The HMG box domain-containing protein from Mucorales posed a problem of mixed chemistry. Its binding site ran across helices and loops where nonpolar side chains lay among both acidic and basic ones, so a binder had to cover greasy surface while accommodating charges of either sign. The starting binder was a 125-residue nanobody (VHH).

Target sequence: MTNTAITNTTDTAKNNDEIQRPMNSFMVFRSEKRDEIASRCPGASYCDISKVIAKWWKELPEEEKEPYRERARIAKIEHANMYK

Starting nanobody: DVQLVESGGGLVQPGGSLRLSCAASGRTFGIGTMGWFRQAPGKAREFVVAILWDEILKDAVSLEGRFTISRDNAKNTVYLQINSLRPEDTAVYYCASARFDRGGSGWFGDPGPYWGQGTLVTVSS

In silico complex, binder last:
């Protein structure tokens, strides 16, 4: 259940289920770290998990953000191919 | 290798307080994560509180701020202050630590957390 809290589903201005936005680099990072923290600390406060992840991203050196940017780039390409 | 030794457990009356200690030794450089777990008789081990680098991660509801983690870097020691003790707090309390990289490999670049042997806290009316 906790893994679904990081889903890409959004309630933006368009409610067409066929339109989905790919994750940006922070969302990729957040999804991964949320799963990792939740698996090791079951029952931990979601508010605290969110604070930890946001601060980690903010303080992460630019070089260390690059793997997440690459994954986001790939997701954007895959999304574009899907909805040509 | 990292070795963790918990201490400070014992028998206390309900409403009392204890401070548990977890002294780390060995190759502790770079460890960004220290936490406390507990296991009551017949129950699964459960998360209590942790420090993830410089942020505190608390249990969502059940402990209501009665458990406070702190760290003394000069002594390589993490503390758990337990206040307003209740009989249901009776458990073996374990310290855990993980080498943790917040980037790419993240928390899970280390194959597993290191665990202490535990310290028993008994709350008896």
């Amino acid at each position: 259940m906790t893994n679904t809290a990081i889903t890409n589903t959004t309630d933006t201005a368009k409610n067409n289920d066929e339109i989905q936005r790919p994750m940006n680099s922070f969302m990729v990072f957040r999804s991964e770290k949320r799963d990792e923290i939740a698996s090791r600390c079951p029952g931990a406060s979601y508010c605290d998990i969110s604070k930890v992840i946001a601060k980690w991203w903010k303080e992460l050196p630019e070089e260390e953000k690059e793997p997440y940017r690459e994954r986001a780039r790939i997701a954007k390409i895959e999304h574009a191919n899907m909805y040509k | 290798d990292v070795q963790l030794v918990e201490s400070g457990g014992g028998l206390v009356q309900p409403g009392g307080s204890l401070r548990l200690s977890c002294a780390a030794s060995g190759r502790t450089f770079g460890i960004g994560t220290m936490g406390w777990f507990r296991q009551a008789p017949g129950k699964a081990r459960e998360f209590v509180v942790a420090i993830l680098w410089d942020e505190i991660l608390k249990d969502a509801v059940s402990l209501e701020g009665r458990f406070t983690i702190s760290r003394d870097n000069a002594k390589n020691t993490v503390y758990l202050q337990i206040n307003s003790l209740r009989p249901e707090d009776t458990a073996v309390y374990y310290c855990a630590s993980a080498r943790f990289d917040r980037g790419g490999s993240g928390w899970f670049g280390d194959p597993g957390p290191y665990w202490g042997q535990g310290t028993l806290v008994t709350v008896s009316s």

Residues were numbered sequentially along each chain, not by an antibody convention. All structures and effects on binding were computed predictions, not measurements. Each variant was built from the best design so far, called the reference, and compared with it.

Once E55->R, L57->I and P111->A were introduced, the nanobody became a far weaker predicted binder. In its CDR2, E55 had lain against target V52 and formed a salt bridge with target K55, while L57 had nestled among target I37, C41, A44, D48 and I49. P111, in CDR3, had made no lasting contact. The variant could not be placed reliably on the target. Arginine facing a lysine was a plausible cause, though the substitutions were not separated.

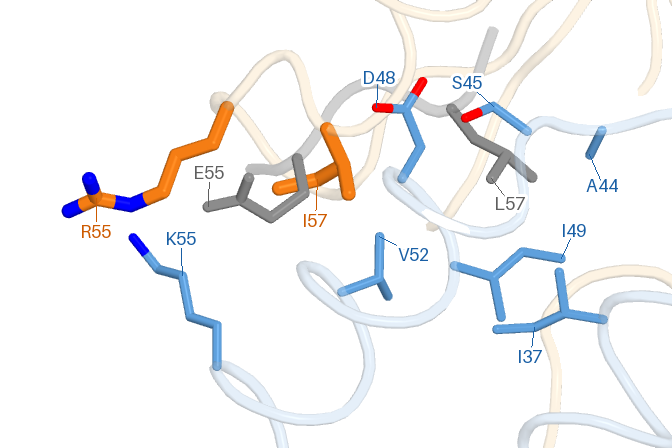
Binder L57->I and E55->R, overlaid on the earlier pose near target I37, V52 and K55, with old side chains gray, new ones orange and target residues blue. These views use one predicted model apiece and draw its polar contacts as dashes; the text counts only contacts that most of the models share.

The predicted effect of K58->R, D101->S and W107->N on binding, judged against the reference, was an improvement. In CDR2, R58 kept the lysine's backbone hydrogen bonds to target S45 and D48 and its salt bridge with D48, and added packing against that aspartate, despite approaching target K51. In CDR3, D101 had sat near the like charge of target E64, whereas S101 hydrogen-bonded to target K33 and E36. N107 gave up the tryptophan's contact with target R40 and C41, but binder R99 and F100 now engaged R40, and F100 also reached target I37. Relieved repulsion and closer packing may both have contributed. All three substitutions were carried forward.

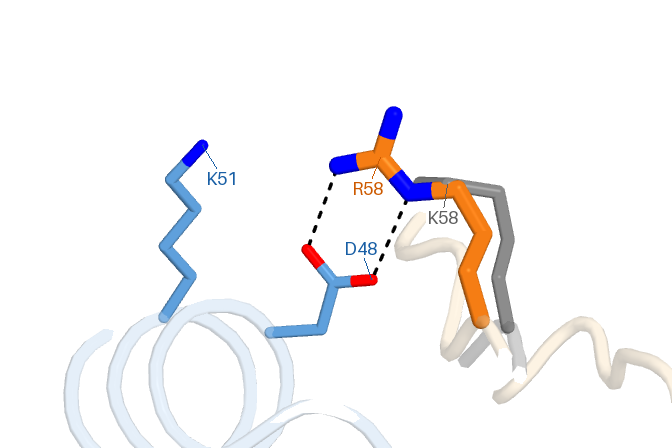
Binder K58->R beside target D48 and K51.

In silico, F108->R left affinity about the same. Neither side chain at this CDR3 position touched the target consistently. Binder S101 lost its side-chain hydrogen bond to target K33 and its backbone bond to target E36, which suggested that these were dispensable. The reference was kept.

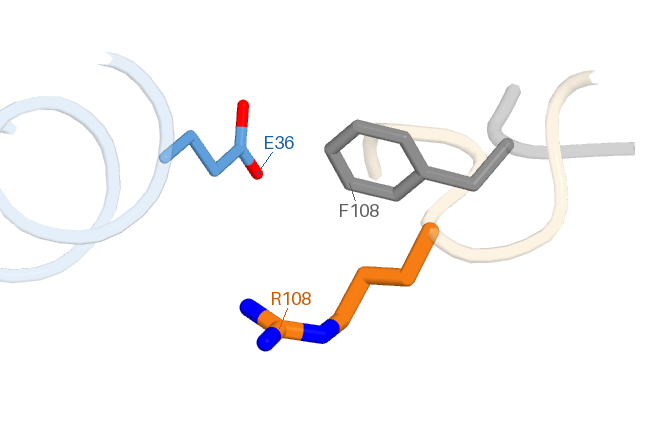
Binder F108->R near target E36, with the old binder overlaid on the new pose.

Within the binder, L57->E, F100->Y and F108->V greatly decreased predicted affinity. No dependable complex emerged. L57 had occupied a largely nonpolar patch bordered by target D48, where a glutamate would probably bury its charge beside another acid. F100 had rested on target E36, I37, R40 and W56, perhaps without room for a hydroxyl, while F108 had had no stable partner. No single substitution could be blamed.

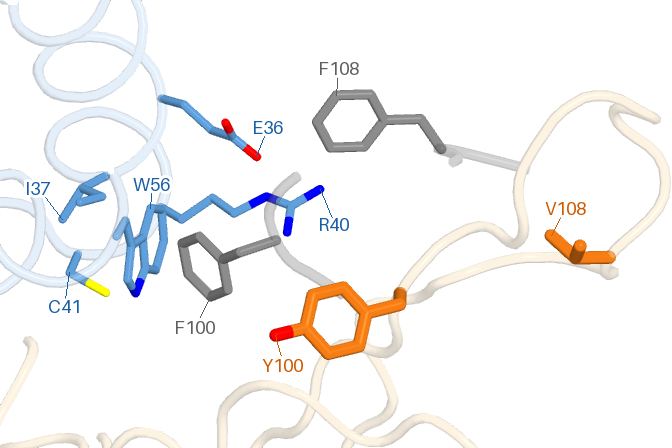
Binder F100->Y and F108->V, overlaid on the earlier pose near target I37, R40 and W56.

With E55->D, R58->K and S101->R applied, modelled binding was sharply reduced. The binder's placement became uncertain, leaving only the old contacts as evidence. Aspartate may have been too short to cover target V52 and K55, lysine lacked the broad guanidinium group available to target D48, and R101 put a positive charge where serine had bonded to target K33.

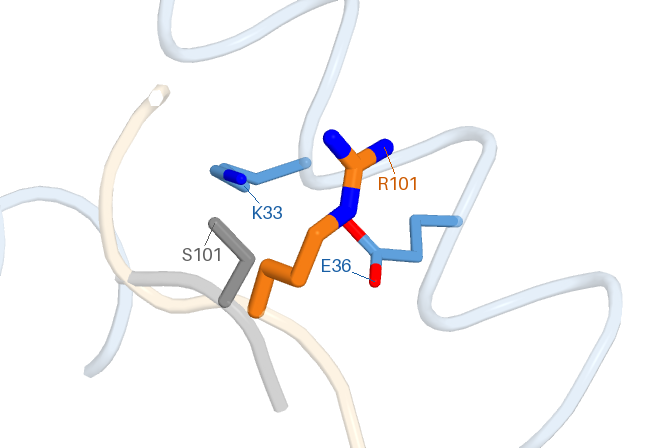
Binder S101->R beside target K33 and E36.

Once R58->S was introduced, the nanobody became a weaker predicted binder. Serine preserved the backbone hydrogen bonds to target S45 and D48 and offered D48 a side-chain hydrogen bond, but the salt bridge and packing disappeared. Binder S101 also shed the bonds that had already seemed dispensable. The likelier cost was thus at position 58, where a small neutral group replaced a long cation facing an acid.

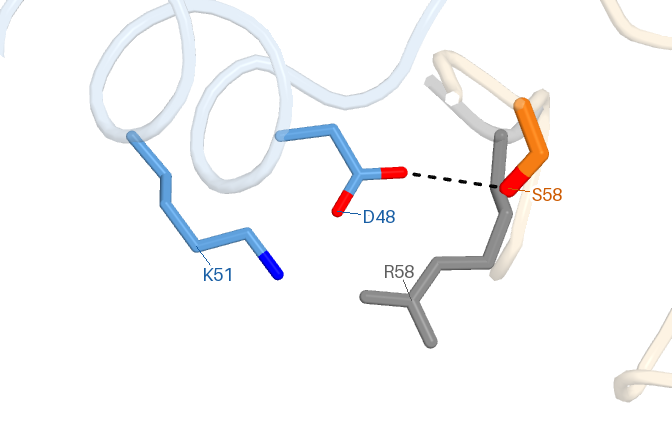
Binder R58->S beside target D48 and K51.

The effect of D54->P on computed binding was a large reduction. This CDR2 aspartate had formed a salt bridge with target K55, although it also lay near target E59. Proline removed the charge and would restrict the backbone, and either could explain why no credible bound arrangement was found.

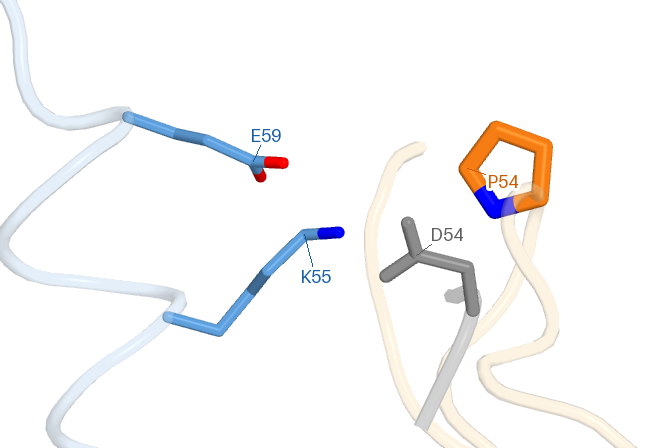
Binder D54->P, overlaid on the earlier pose near target K55 and E59.

In silico, R58->K lowered affinity steeply. Lysine held none of the arginine's contacts with target S45 and D48, binder L57 came away from target I37, and binder S101 lost a hydrogen bond to target K33. Positive charge alone was apparently insufficient. Yet lysine had engaged S45 and D48 in the starting design, and the contacts did not explain why it now fared so poorly.

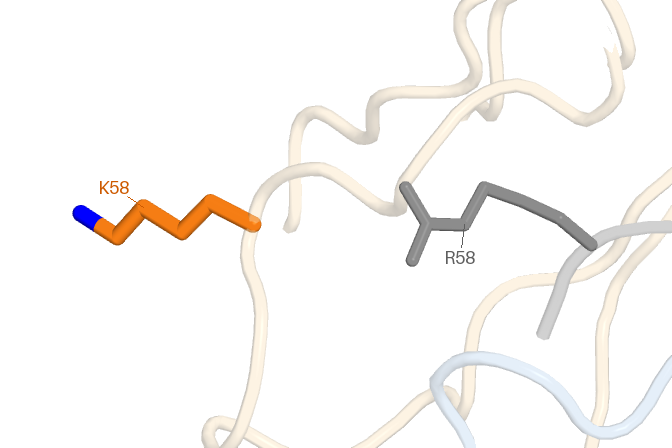
Close-up of binder R58->K.

Within CDR3, the G103->D change greatly decreased predicted affinity. The glycine had made a backbone hydrogen bond to target K33, and the variant had no well-defined position on the target. Aspartate may have crowded the loop or brought negative charge too near target E64.

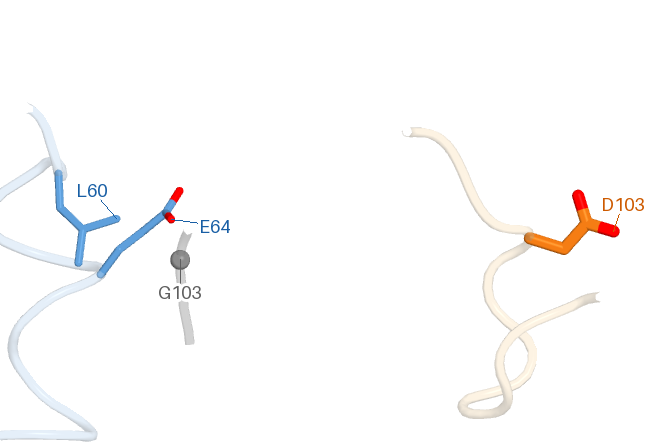
Binder G103->D, overlaid on the earlier pose near target L60 and E64.

With R58->G and N107->W applied, binding was predicted to be reduced. Glycine only grazed target D48, without the salt bridge or backbone bonds, and binder L57 lost contact with target I37. The restored tryptophan did not recover its original place on target R40 and C41, so it seemed to offer nothing in compensation.

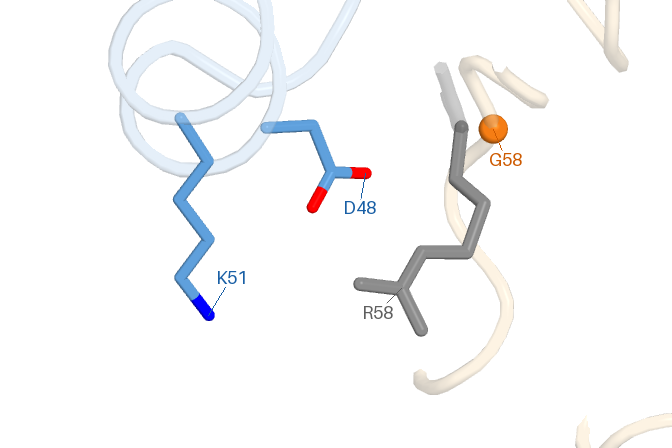
Binder R58->G beside target D48 and K51.

Once L57->M and F100->R were introduced, the nanobody became a much weaker binder in the prediction. No trustworthy geometry was obtained. Both original side chains had covered nonpolar surface around target I37. Methionine was still greasy but more flexible, while arginine replaced an aromatic ring with a cation beside target R40. The latter looked more disruptive, but it was not tested alone.

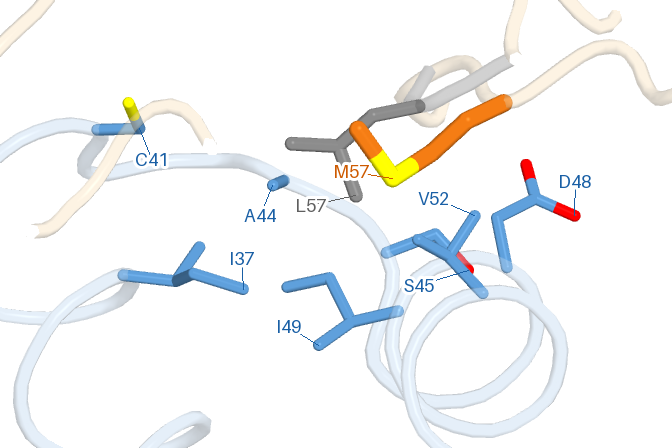
Binder L57->M among target I37, C41, A44, D48 and I49.

The predicted effect of D54->P with F100->Y was a large reduction in binding. The complex was again poorly defined. Proline alone, which removed the salt bridge to target K55, had already done comparable damage, so this variant said little about whether tyrosine could fit against target I37 and W56.

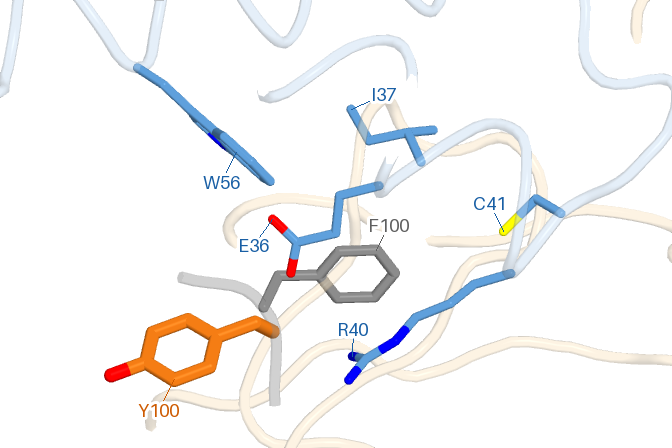
Binder F100->Y, overlaid on the earlier pose near target E36, I37, R40 and W56.

In silico, R58->K with S101->R lowered affinity severely. The bound position was too uncertain to show what became of the contacts with target D48 and K33. Because lysine at position 58 had been very costly by itself, any repulsion between binder R101 and target K33 remained conjecture.

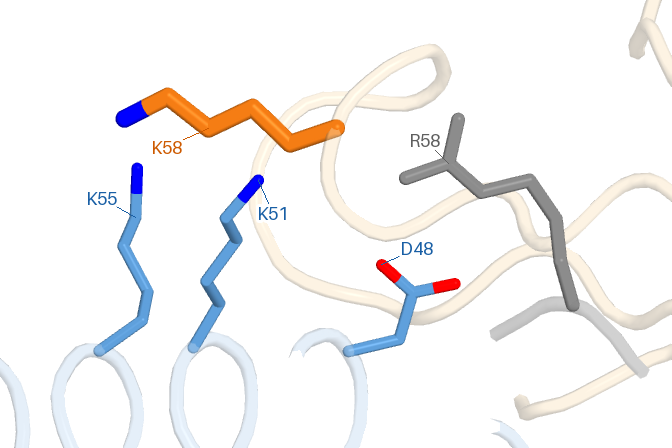
Binder R58->K, overlaid on the earlier pose near target D48, K51 and K55.

Within the binder, G104->P and F108->R increased predicted affinity. In CDR3, G104 had only brushed target E64 and Y68, whereas the proline ring settled against target E64, P67 and Y68. Binder S105 gained a hydrogen bond to target E36, as S101 lost its bond there and its side-chain bond to target K33. R108 made no persistent contact and had been neutral alone, so proline was the probable source of the gain, through added packing and perhaps a stiffer loop. Both substitutions entered the reference.

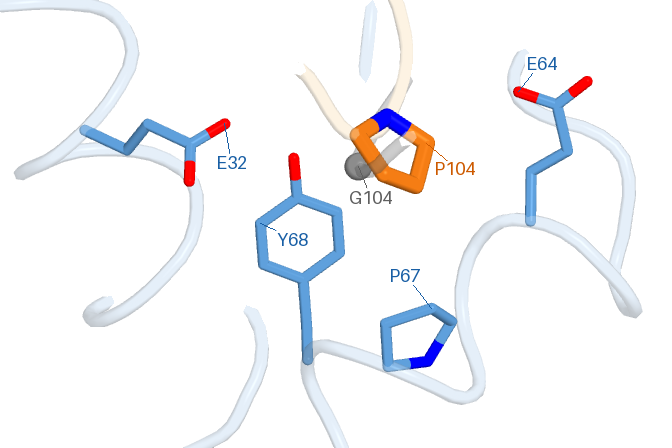
Binder G104->P beside target E32, E64, P67 and Y68.

With I56->V, F100->P and G103->S applied, expected binding was reduced. Binder position 56 skimmed target D48 either way. P100 still touched target I37 and R40 and added E36, but did not reach W56. S103 kept the backbone bond to target K33 while losing the one to target Y68. Binder R99 also lost its bond to target R40. New packing by binder L52 on target V52 and binder P113 on target R40 apparently did not offset these losses.

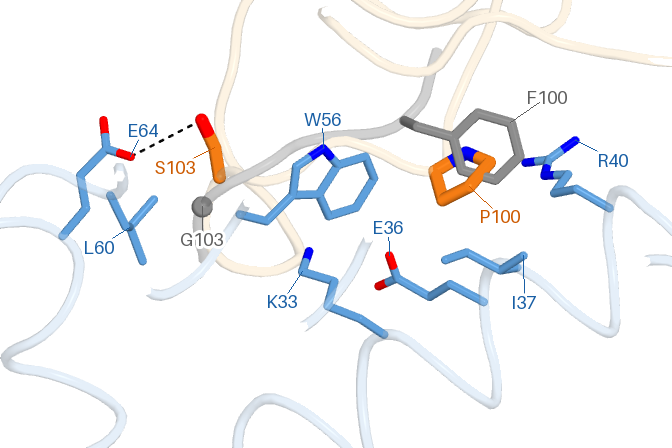
Binder F100->P and G103->S near target K33, I37, R40 and W56.

Once E55->G, R58->K and S101->R were introduced, the nanobody became a far weaker predicted binder. It adopted no convincing orientation on the target. Glycine removed the side chain that had met target V52 and K55, but the other two substitutions had already been damaging together, so its own share was unknown.

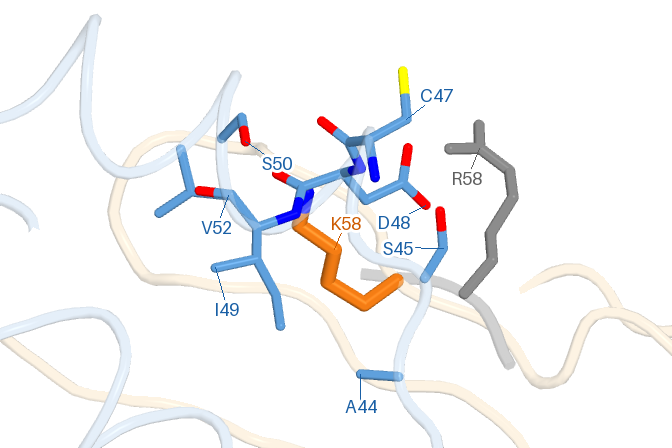
Binder R58->K, overlaid on the earlier pose near target A44, S45 and D48.

The effect of A98->L on modelled binding, judged against the reference, was an improvement. This CDR3 alanine had leaned on target R40. Leucine instead packed against target C41 and made a backbone hydrogen bond to R40. Binder F100 also reached C41, and binder L52 gained target V52, although binder L52 and L57 both left target I37. The larger aliphatic side chain probably covered the surface around the cysteine more fully. It was carried forward.

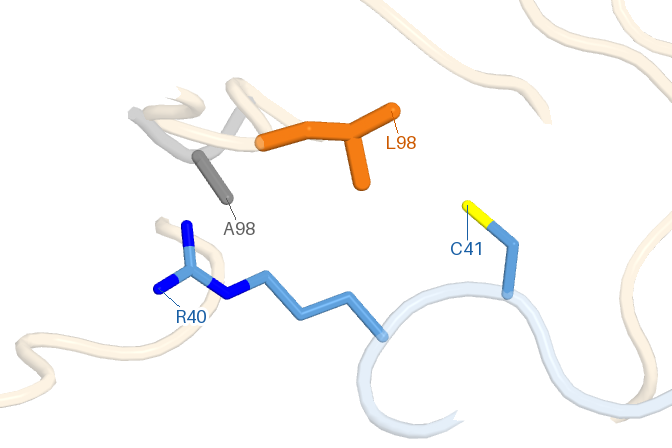
Binder A98->L beside target R40 and C41.

In silico, R99->W did not appreciably alter affinity. Both residues made a backbone hydrogen bond from CDR3 to target R40, which probably explained why such different side chains were interchangeable. The substitution was not retained.

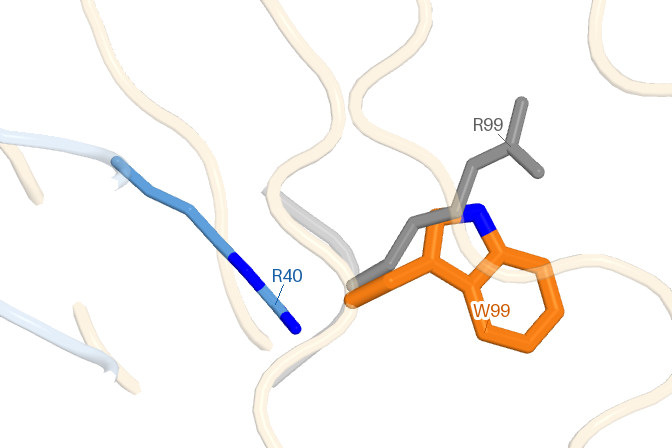
Binder R99->W beside target R40.

The best design overall carried K58->R, A98->L, D101->S, G104->P, W107->N and F108->R. It was predicted to bind far better than the starting nanobody, with a confidently modelled interface.

Final nanobody: DVQLVESGGGLVQPGGSLRLSCAASGRTFGIGTMGWFRQAPGKAREFVVAILWDEILRDAVSLEGRFTISRDNAKNTVYLQINSLRPEDTAVYYCASLRFSRGPSGNRGDPGPYWGQGTLVTVSS

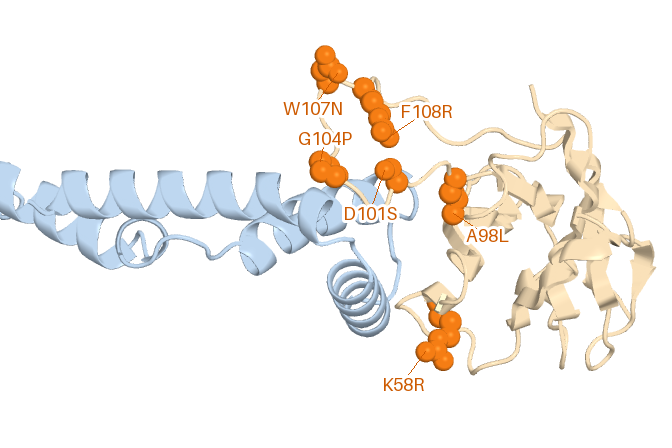
The final complex, with the target pale blue, the binder pale orange and side chains that differ from the start shown as orange spheres.

The predictions favored a binder with a nonpolar centre and matched charges around it. At the centre, binder F47, L57 and L98 gathered around target C41, while binder L52, W53 and the aromatic F100 covered target W56. Proline at binder position 104 extended the packing to target P67 and Y68. Around this centre, the clearest preference was for arginine at position 58, facing target D48. Acidic binder D54 and E55 met target K55, binder R102 paired with target E59, and binder D110 with target R40. Small residues at binder positions 101, 103 and 105 supplied hydrogen bonds to target E32, K33 and E36, while positions 99 and 108 tolerated the single substitutions tried.

The predictions disfavored lysine or a short side chain at binder position 58, proline at 54 and aspartate at 103. With less certainty, because the evidence came from combined substitutions, they also argued against replacing binder E55, L57 or F100, especially with a charge matching that of a neighbouring target residue.